# Designing a minibinder for an Exiguobacterium DUF402 domain-containing protein

This site combines an exposed strand edge, aromatic side chains and patches of opposite charge. A binder must satisfy backbone hydrogen bonds and cover greasy surface without stranding polar groups away from water.

Target sequence: MKLKGKRLTIQAKKYDERPHYSWEGIVLEQTDKYLLVANTPGRTLHHHRREAIFTYDNYSLEFYPFDADFTVGLDVELTGETTYYCNICLPPILQGDVLSFIDLDLDLVYRDGAWTVVDEDEFLENQKLYHYPIELVERTRTSLLHLQQRIAQQQFPFDGFLDTFIPTVLKMKIGRNDQ

Starting 65-residue binder: MSGETVEQRIARLVAEAAGRLRVEFLEDLEDLSEEETEEFIEEYLRFIRRFSPELYDTLRAAARQ

Folding the sequences together gives this model.
């Protein structure tokens, strides 16, 4: 299915495969290897567990590989400040116009010149709550190490790929109707 | 402290976000225990980080006593 220029639904799930968060974005690129998705000010996210809708005024570029254990988000604030956020997950799966991934709790965040691992406490808690098999725990830790190495070696998409799309996303219409 | 509702805690956090974040709850939150309230706030903050790590840092700093 060709999705470029179309709206995509994204679902972050827990290991029980229930959606935890969902949001939408516009597909900028689609290849056999990944999706690149954009969002603009007024972007929303639905928090399913508490039935809340969040609305925020920034831009994002979101990278969803089909054969790797992570996602990448590049957030661009209205001030121009940028932040990277990576989830460790099982490989994203595209079915129709819905992309989903099982979030495995561990995340990497780039701010102030440094990458930081976050939510290790959530990972420990969710191992018990969702009964992660030992092989999944080991895979998750290995995937984190591989992602850290990929970042350190500036391997795609950490070679500036997402940054090159910043001018594109900044030109997208912000909820304005020009009819 | 222990008298603050979920809605009051979230309103405080939204106020500290200087109007950059808007939240709409589709269900009534009045029946949450204190423990459920703390868990909800923590999930809320983790979720905000997925939207904006910059906003998360701002809110986390403001939430410190």
């Amino acid at each position: 299915m060709k999705l470029k220029g179309k709206r995509l639904t994204i679902q972050a799930k827990k290991y029980d495969e229930r959606p935890h968060y969902s949001w939408e974005g516009i597909v900028l690129e689609q290849t056999d290897k990944y999706l690149l998705v954009a969002n603009t000010p007024g972007r929303t996210l639905h928090h399913h567990r508490r039935e809340a809708i969040f609305t925020y005024d920034n831009y994002s570029l979101e990278f969803y590989p089909f054969d790797a254990d992570f996602t990448v988000g590049l957030d661009v604030e209205l001030t121009g400040e940028t932040t990277y956020y990576c989830n460790i997950c099982l490989p994203p799966i595209l079915q129709g116009d819905v992309l989903s991934f099982i979030d495995l709790d561990l995340d990497l965040v780039y701010r102030d010149g440094a990458w930081t691992v976050v939510d290790e406490d959530e990972f420990l808690e969710n191992q018990k709550l969702y009964h992660y098999p030992i092989e999944l725990v080991e895979r998750t830790r290995t995937s984190l190490l591989h992602l850290q190495q990929r970042i350190a070696q500036q391997q795609f998409p950490f070679d500036g790929f997402l940054d090159t799309f910043i001018p594109t996303v900044l030109k997208m219409k912000i909820g304005r109707n020009d009819q | 402290m222990s008298g603050e509702t979920v809605e009051q805690r979230i309103a405080r956090l939204v106020a500290e976000a200087a109007g950059r974040l808007r939240v709409e709850f589709l269900e009534d939150l009045e029946d949450l225990s204190e423990e459920e309230t703390e868990e909800f706030i923590e999930e809320y903050l983790r979720f905000i980080r997925r939207f904006s790590p910059e906003l998360y840092d701002t809110l986390r700093a403001a939430a410190r006593q």

All structures and binding effects here are computational predictions, not experimental measurements. Residues belong to the binder unless assigned to the target.

## 1. R22Y/E27K

Problem: How does R22Y/E27K, in the strand and following loop, compare with the start?

Solution: It is computed to be unfavorable. Arg22 originally forms a salt bridge with target Asp57, which tyrosine cannot do, while Glu27 rests on target Glu51. The mutant has no reliable pose, so its contacts are unknown.

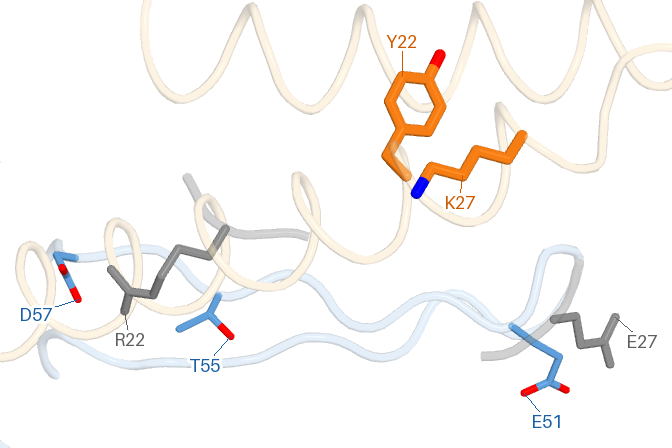
R22Y/E27K overlaid near target Glu51, Thr55 and Asp57, with old side chains gray, new ones orange and target residues blue. Only one of the repeated predictions is pictured each time, with dashes for its possible hydrogen bonds; some don't hold up in repeat predictions, and the text doesn't count them.

## 2. R22L/E24S/P53Q

Problem: What does R22L/E24S/P53Q do to the strand and third helix?

Solution: The mutant is predicted to be damaging, and its placement is uncertain. It removes Arg22's charge and Pro53's ring, which packs against target Thr83, Tyr85 and Val109. Either loss could matter.

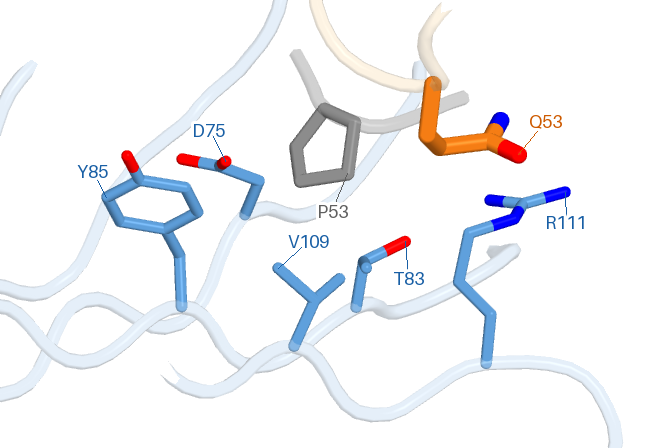
P53Q overlaid near target Thr83, Tyr85 and Val109.

## 3. E43Y/R49W

Problem: Does the second helix accept the aromatics of E43Y/R49W?

Solution: This pair is computed to be unfavorable. Neutral rings cannot reproduce the salt bridges from Glu43 to target Arg49 and Arg50, or from Arg49 to target Asp119. No dependable pose emerges.

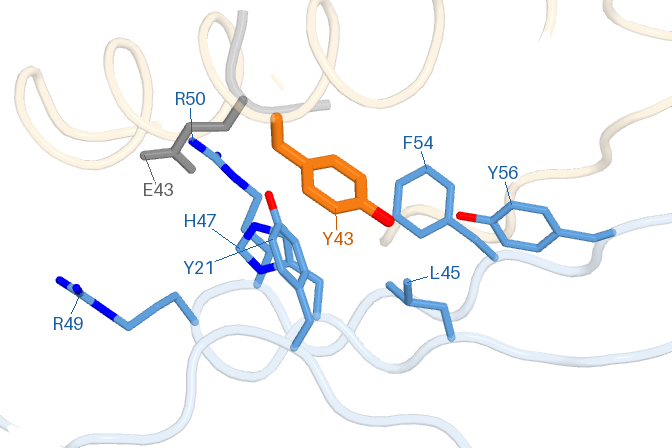
E43Y near target Tyr21, His47, Arg49 and Arg50.

## 4. L26R/R49V/D57E

Problem: How does L26R/R49V/D57E fare?

Solution: It is predicted to be damaging, with no clear binding mode. Leu26 normally packs on target Glu51 and Ile53, and Asp57 pairs with target Arg111. Glutamate keeps that negative charge, so altered packing at 26 or the lost charge at 49 seems more suspect.

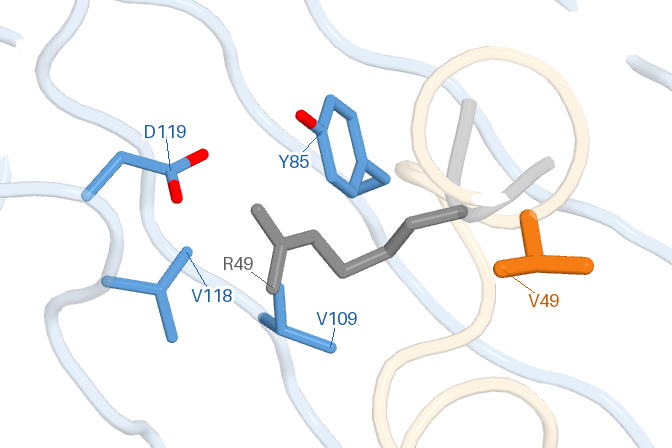
R49V overlaid near target Tyr85, Val118 and Asp119.

## 5. R46E/P53M/L55I

Problem: What follows from the helix mutations R46E/P53M/L55I?

Solution: The computed effect is unfavorable. Arg46 pairs with target Asp119 and Asp121, which would probably repel glutamate. Pro53 and Leu55, which touches target Tyr56, also change, and an unresolved pose leaves the cause open.

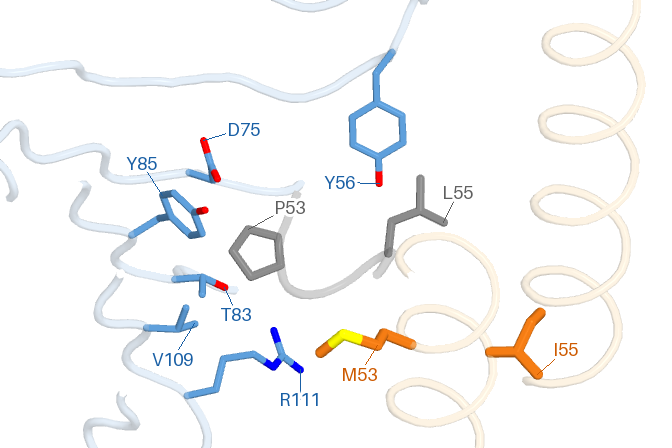
P53M/L55I overlaid near target Tyr56, Thr83 and Tyr85.

## 6. E27M/F47Q/F51I

Problem: What happens when E27M/F47Q/F51I changes a loop residue and two second-helix rings?

Solution: The mutant is predicted to be strongly advantageous and becomes the current lead. Phe47 packed on target Tyr21, Leu45, His47 and Phe54; Gln47 retains the Phe54 contact and hydrogen-bonds to target Tyr21 and Tyr56. Ile51 stays on target Tyr56, but its backbone bond moves from target Arg43 to Thr83. Met27 only grazes the target. Smaller side chains may let the helix settle better, though no mutation is tested alone.

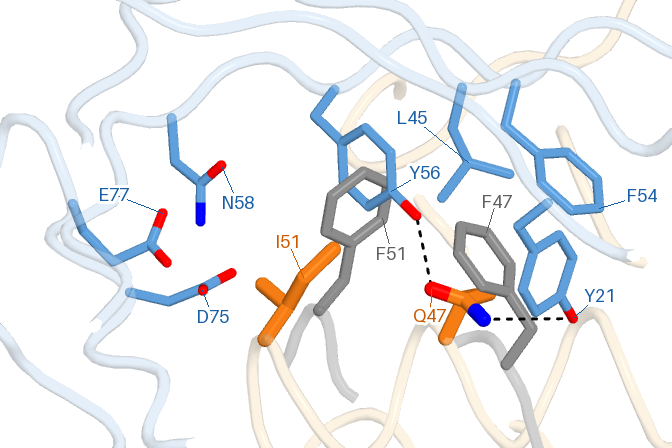
F47Q/F51I near target Tyr21, Phe54 and Tyr56, with the old binder overlaid on the new pose.

## 7. V23W/Q47Y/R49W

Problem: Is there room for the rings of V23W/Q47Y/R49W?

Solution: They are computed to be highly unfavorable, giving no trustworthy pose. Val23 and Gln47 both touch target Phe54, so enlarging them may cause crowding. Arg49's partner, target Asp119, also loses its countercharge.

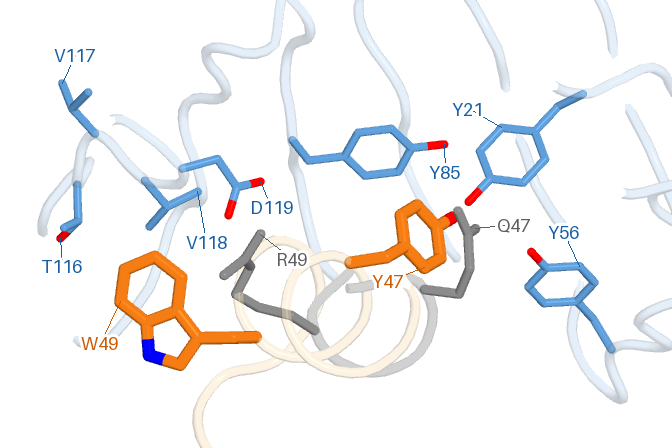
Q47Y/R49W overlaid near target Tyr21, Tyr56 and Asp119.

## 8. R22F/Q47F

Problem: How does R22F/Q47F, which restores the original residue at 47, compare with the current lead?

Solution: It is predicted to be severely damaging. Phenylalanine cannot make Gln47's hydrogen bonds to the target tyrosines. Arg22, lying on target Thr55, changes too, and without a reliable pose the effects cannot be separated.

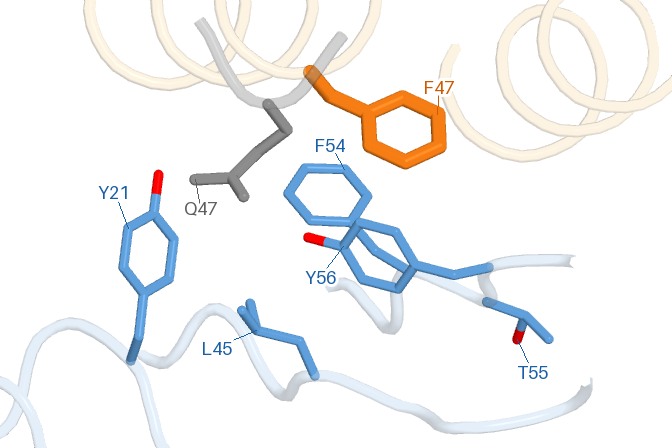
Q47F overlaid near target Tyr21, Phe54 and Tyr56.

## 9. V14S/E16A/E24T

Problem: What does V14S/E16A/E24T do in the first helix and strand?

Solution: Computed to be favorable, this mutant becomes the current lead. Positions 14 and 16 make no lasting target contact, and Thr24 keeps Glu24's backbone bond to target Ile53. Arg22 regains its salt bridge to target Asp57 as Arg20 loses its own. Threonine's preference for strands may help, but the contacts offer no clear explanation.

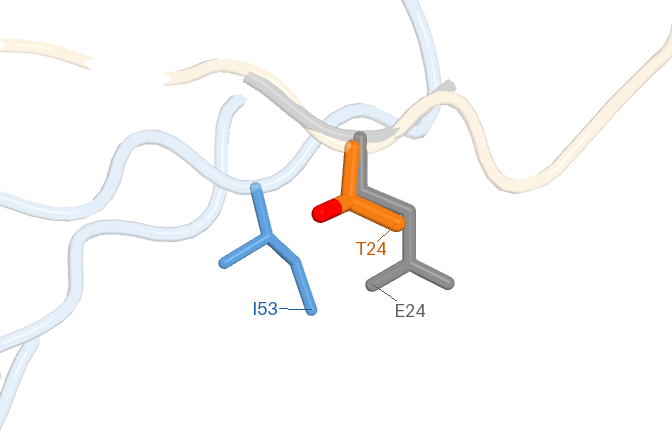
E24T beside target Ile53.

## 10. L21E/T24Y/R49L

Problem: How does the interface respond to L21E/T24Y/R49L?

Solution: The mutant is predicted to be very damaging, and its pose is undetermined. Leu21 covers target Phe54 and Tyr56, probably a poor setting for a carboxylate. Thr24 and Arg49's charge are sacrificed as well.

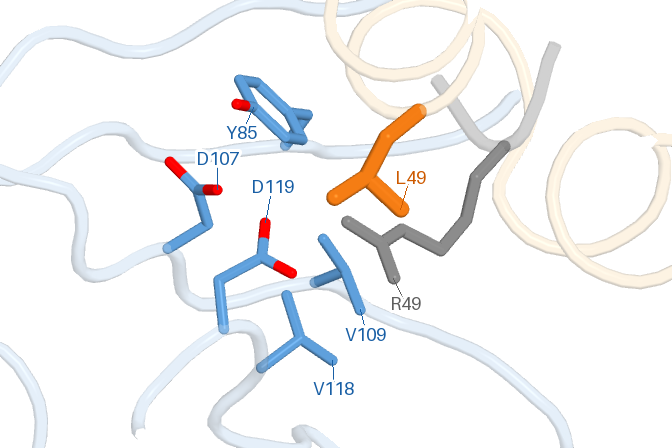
R49L near target Val109, Val118 and Asp119.

## 11. T24Q/E36V

Problem: What is the effect of T24Q/E36V, in the strand and second helix?

Solution: It is computed to be highly unfavorable, with no credible pose. Glutamine lacks threonine's strand-favoring branch, while valine suits helices poorly and removes an acid lying against target Arg50. Either might be responsible.

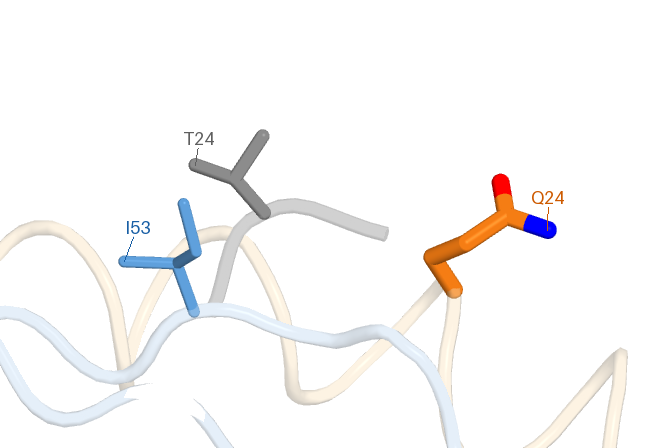
T24Q overlaid beside target Ile53.

## 12. R22H/E39K/E43M

Problem: How do the charge changes of R22H/E39K/E43M fare?

Solution: They are predicted to be damaging. His22 keeps the backbone bond to target Thr55 but loses the salt bridge to target Asp57. Lys39 pairs with target Glu125, whereas Glu39 engaged target Arg49 and Arg50. Met43 trades a hydrogen bond to target Tyr21 for packing on target Arg50 and Phe54. The new contacts apparently fail to compensate.

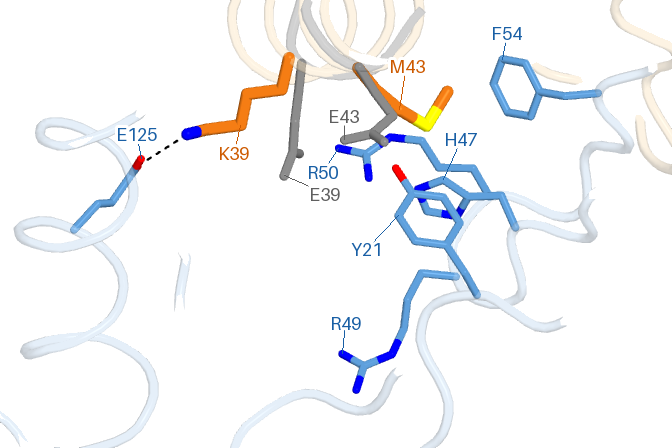
E39K/E43M near target His47, Arg49, Arg50 and Glu125.

## 13. R22T/T24M/Q47W

Problem: What results from R22T/T24M/Q47W?

Solution: The computed outcome is strongly unfavorable, and the mutant cannot be placed reliably. Tryptophan may be too bulky for Gln47's spot beside target Phe54 and Tyr56, but the strand also loses Arg22's charge and Thr24.

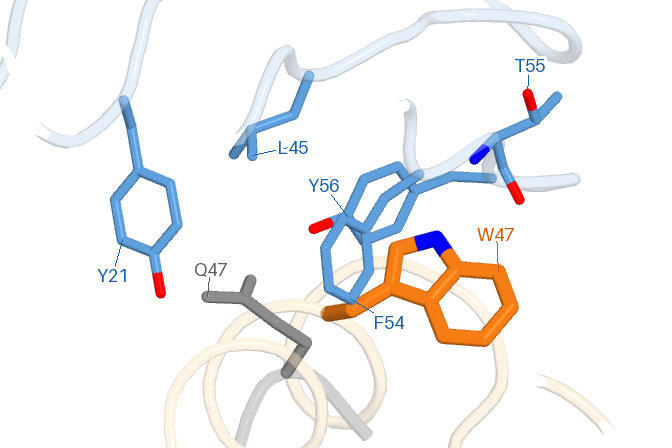
Q47W overlaid near target Tyr21, Phe54 and Tyr56.

## 14. R22F/L32W/R46K

Problem: How does R22F/L32W/R46K, spanning strand, loop and helix, perform?

Solution: It is predicted to be severely damaging. Phe22 retains its backbone bond to target Thr55 but loses both the packing there and the salt bridge to target Asp57. Lys46 still pairs with target Glu122, and Trp32 reaches target Arg50, unlike Leu32. Losing Arg22 is therefore the likeliest cause.

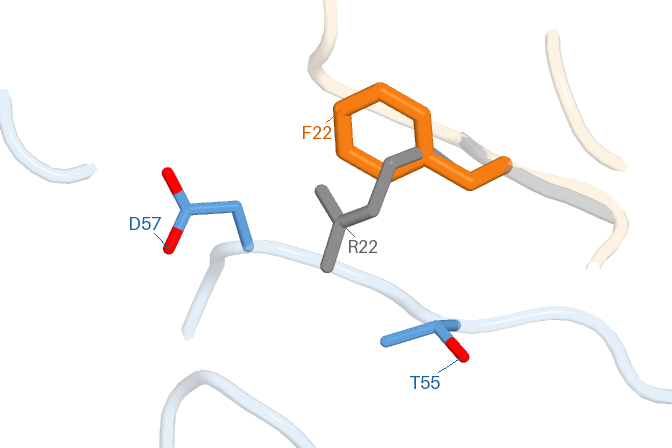
R22F beside target Thr55 and Asp57.

## 15. M27G/L32W

Problem: What do the loop mutations M27G/L32W accomplish?

Solution: The pair is predicted to be advantageous and becomes the current lead. Trp32 again packs on target Arg50, where an indole could attract the positive charge, and Glu36 gains a salt bridge to that arginine. Gly27 gives up most of methionine's contact with target Glu51, and Gln47 loses its bond to target Tyr21. Either mutation may contribute, but the result suggests that Trp32 was not the previous mutant's problem.

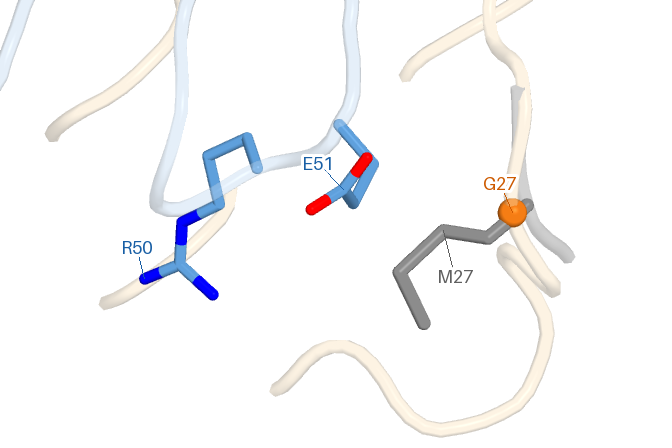
M27G near target Arg50 and Glu51.

## 16. F40W/Q47I/P53S

Problem: How does repacking the helices with F40W/Q47I/P53S turn out?

Solution: It is computed to be highly unfavorable. Trp40 keeps Phe40's contacts with target Arg50 and Phe54 but loses target His47 and Ala52. Ile47 packs on the target tyrosines without Gln47's hydrogen bond to Tyr56. Ser53 leaves target Thr83 and only brushes target Arg111. All three could worsen the fit.

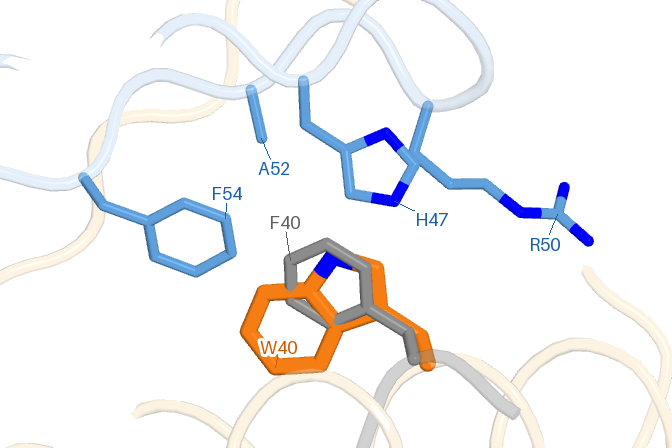
F40W near target His47, Arg50, Ala52 and Phe54.

## 17. E43A/I48A/R64A

Problem: What does trimming the helices with E43A/I48A/R64A change?

Solution: It is predicted to be tolerated, performing about equally, and the current lead stays. Ala43 loses Glu43's hydrogen bonds to target His20, Tyr21 and His47, suggesting that they add little net benefit. Positions 48 and 64 have no persistent target contact before or after.

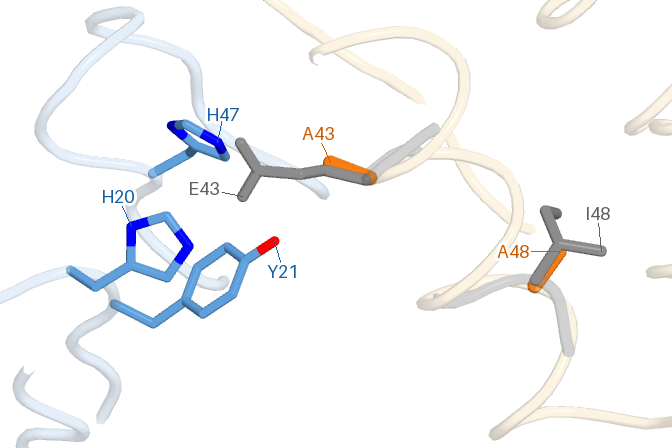
E43A/I48A with target His20, Tyr21 and His47.

## What the predictions favor

The best design is mutant 15, carrying V14S/E16A/E24T/E27G/L32W/F47Q/F51I. It is computed to be far more favorable than the start, with a confidently modelled interface.

Final sequence: MSGETVEQRIARLSAAAAGRLRVTFLGDLEDWSEEETEEFIEEYLRQIRRISPELYDTLRAAARQ

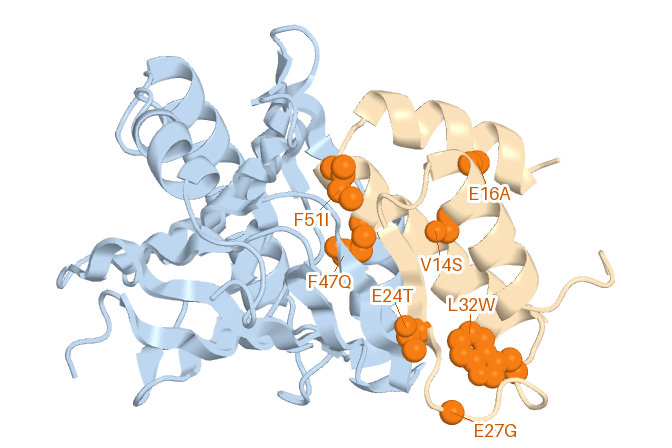
The final complex, with the target pale blue, the binder pale orange and mutated side chains as orange spheres.

The predictions favor a strand whose backbone pairs with target Glu51, Ile53, Thr55 and Asp57, with threonine at 24 and arginine at 22. Hydrophobic Leu21, Val23, Phe40 and Ile51 cover target Phe54 and Tyr56, while Gln47 supplies a hydrogen bond and Pro53 packs on target Thr83 and Arg111.

Around this core, charges should be complementary. Glu36 and Glu39, joined by aromatic Trp32, meet target Arg50. Arg46, Arg49 and Arg50 face the target's acidic Asp107, Asp119 and Glu122, and Glu54 and Asp57 meet target Arg111. Glu43 appears dispensable.

The predictions argue against aromatic or greasy replacements for Gln47, removing the charge at 22 or 49, replacing Pro53, and putting an acid at 21 or 46. Because every mutant combines mutations, each of these position-specific preferences remains an inference.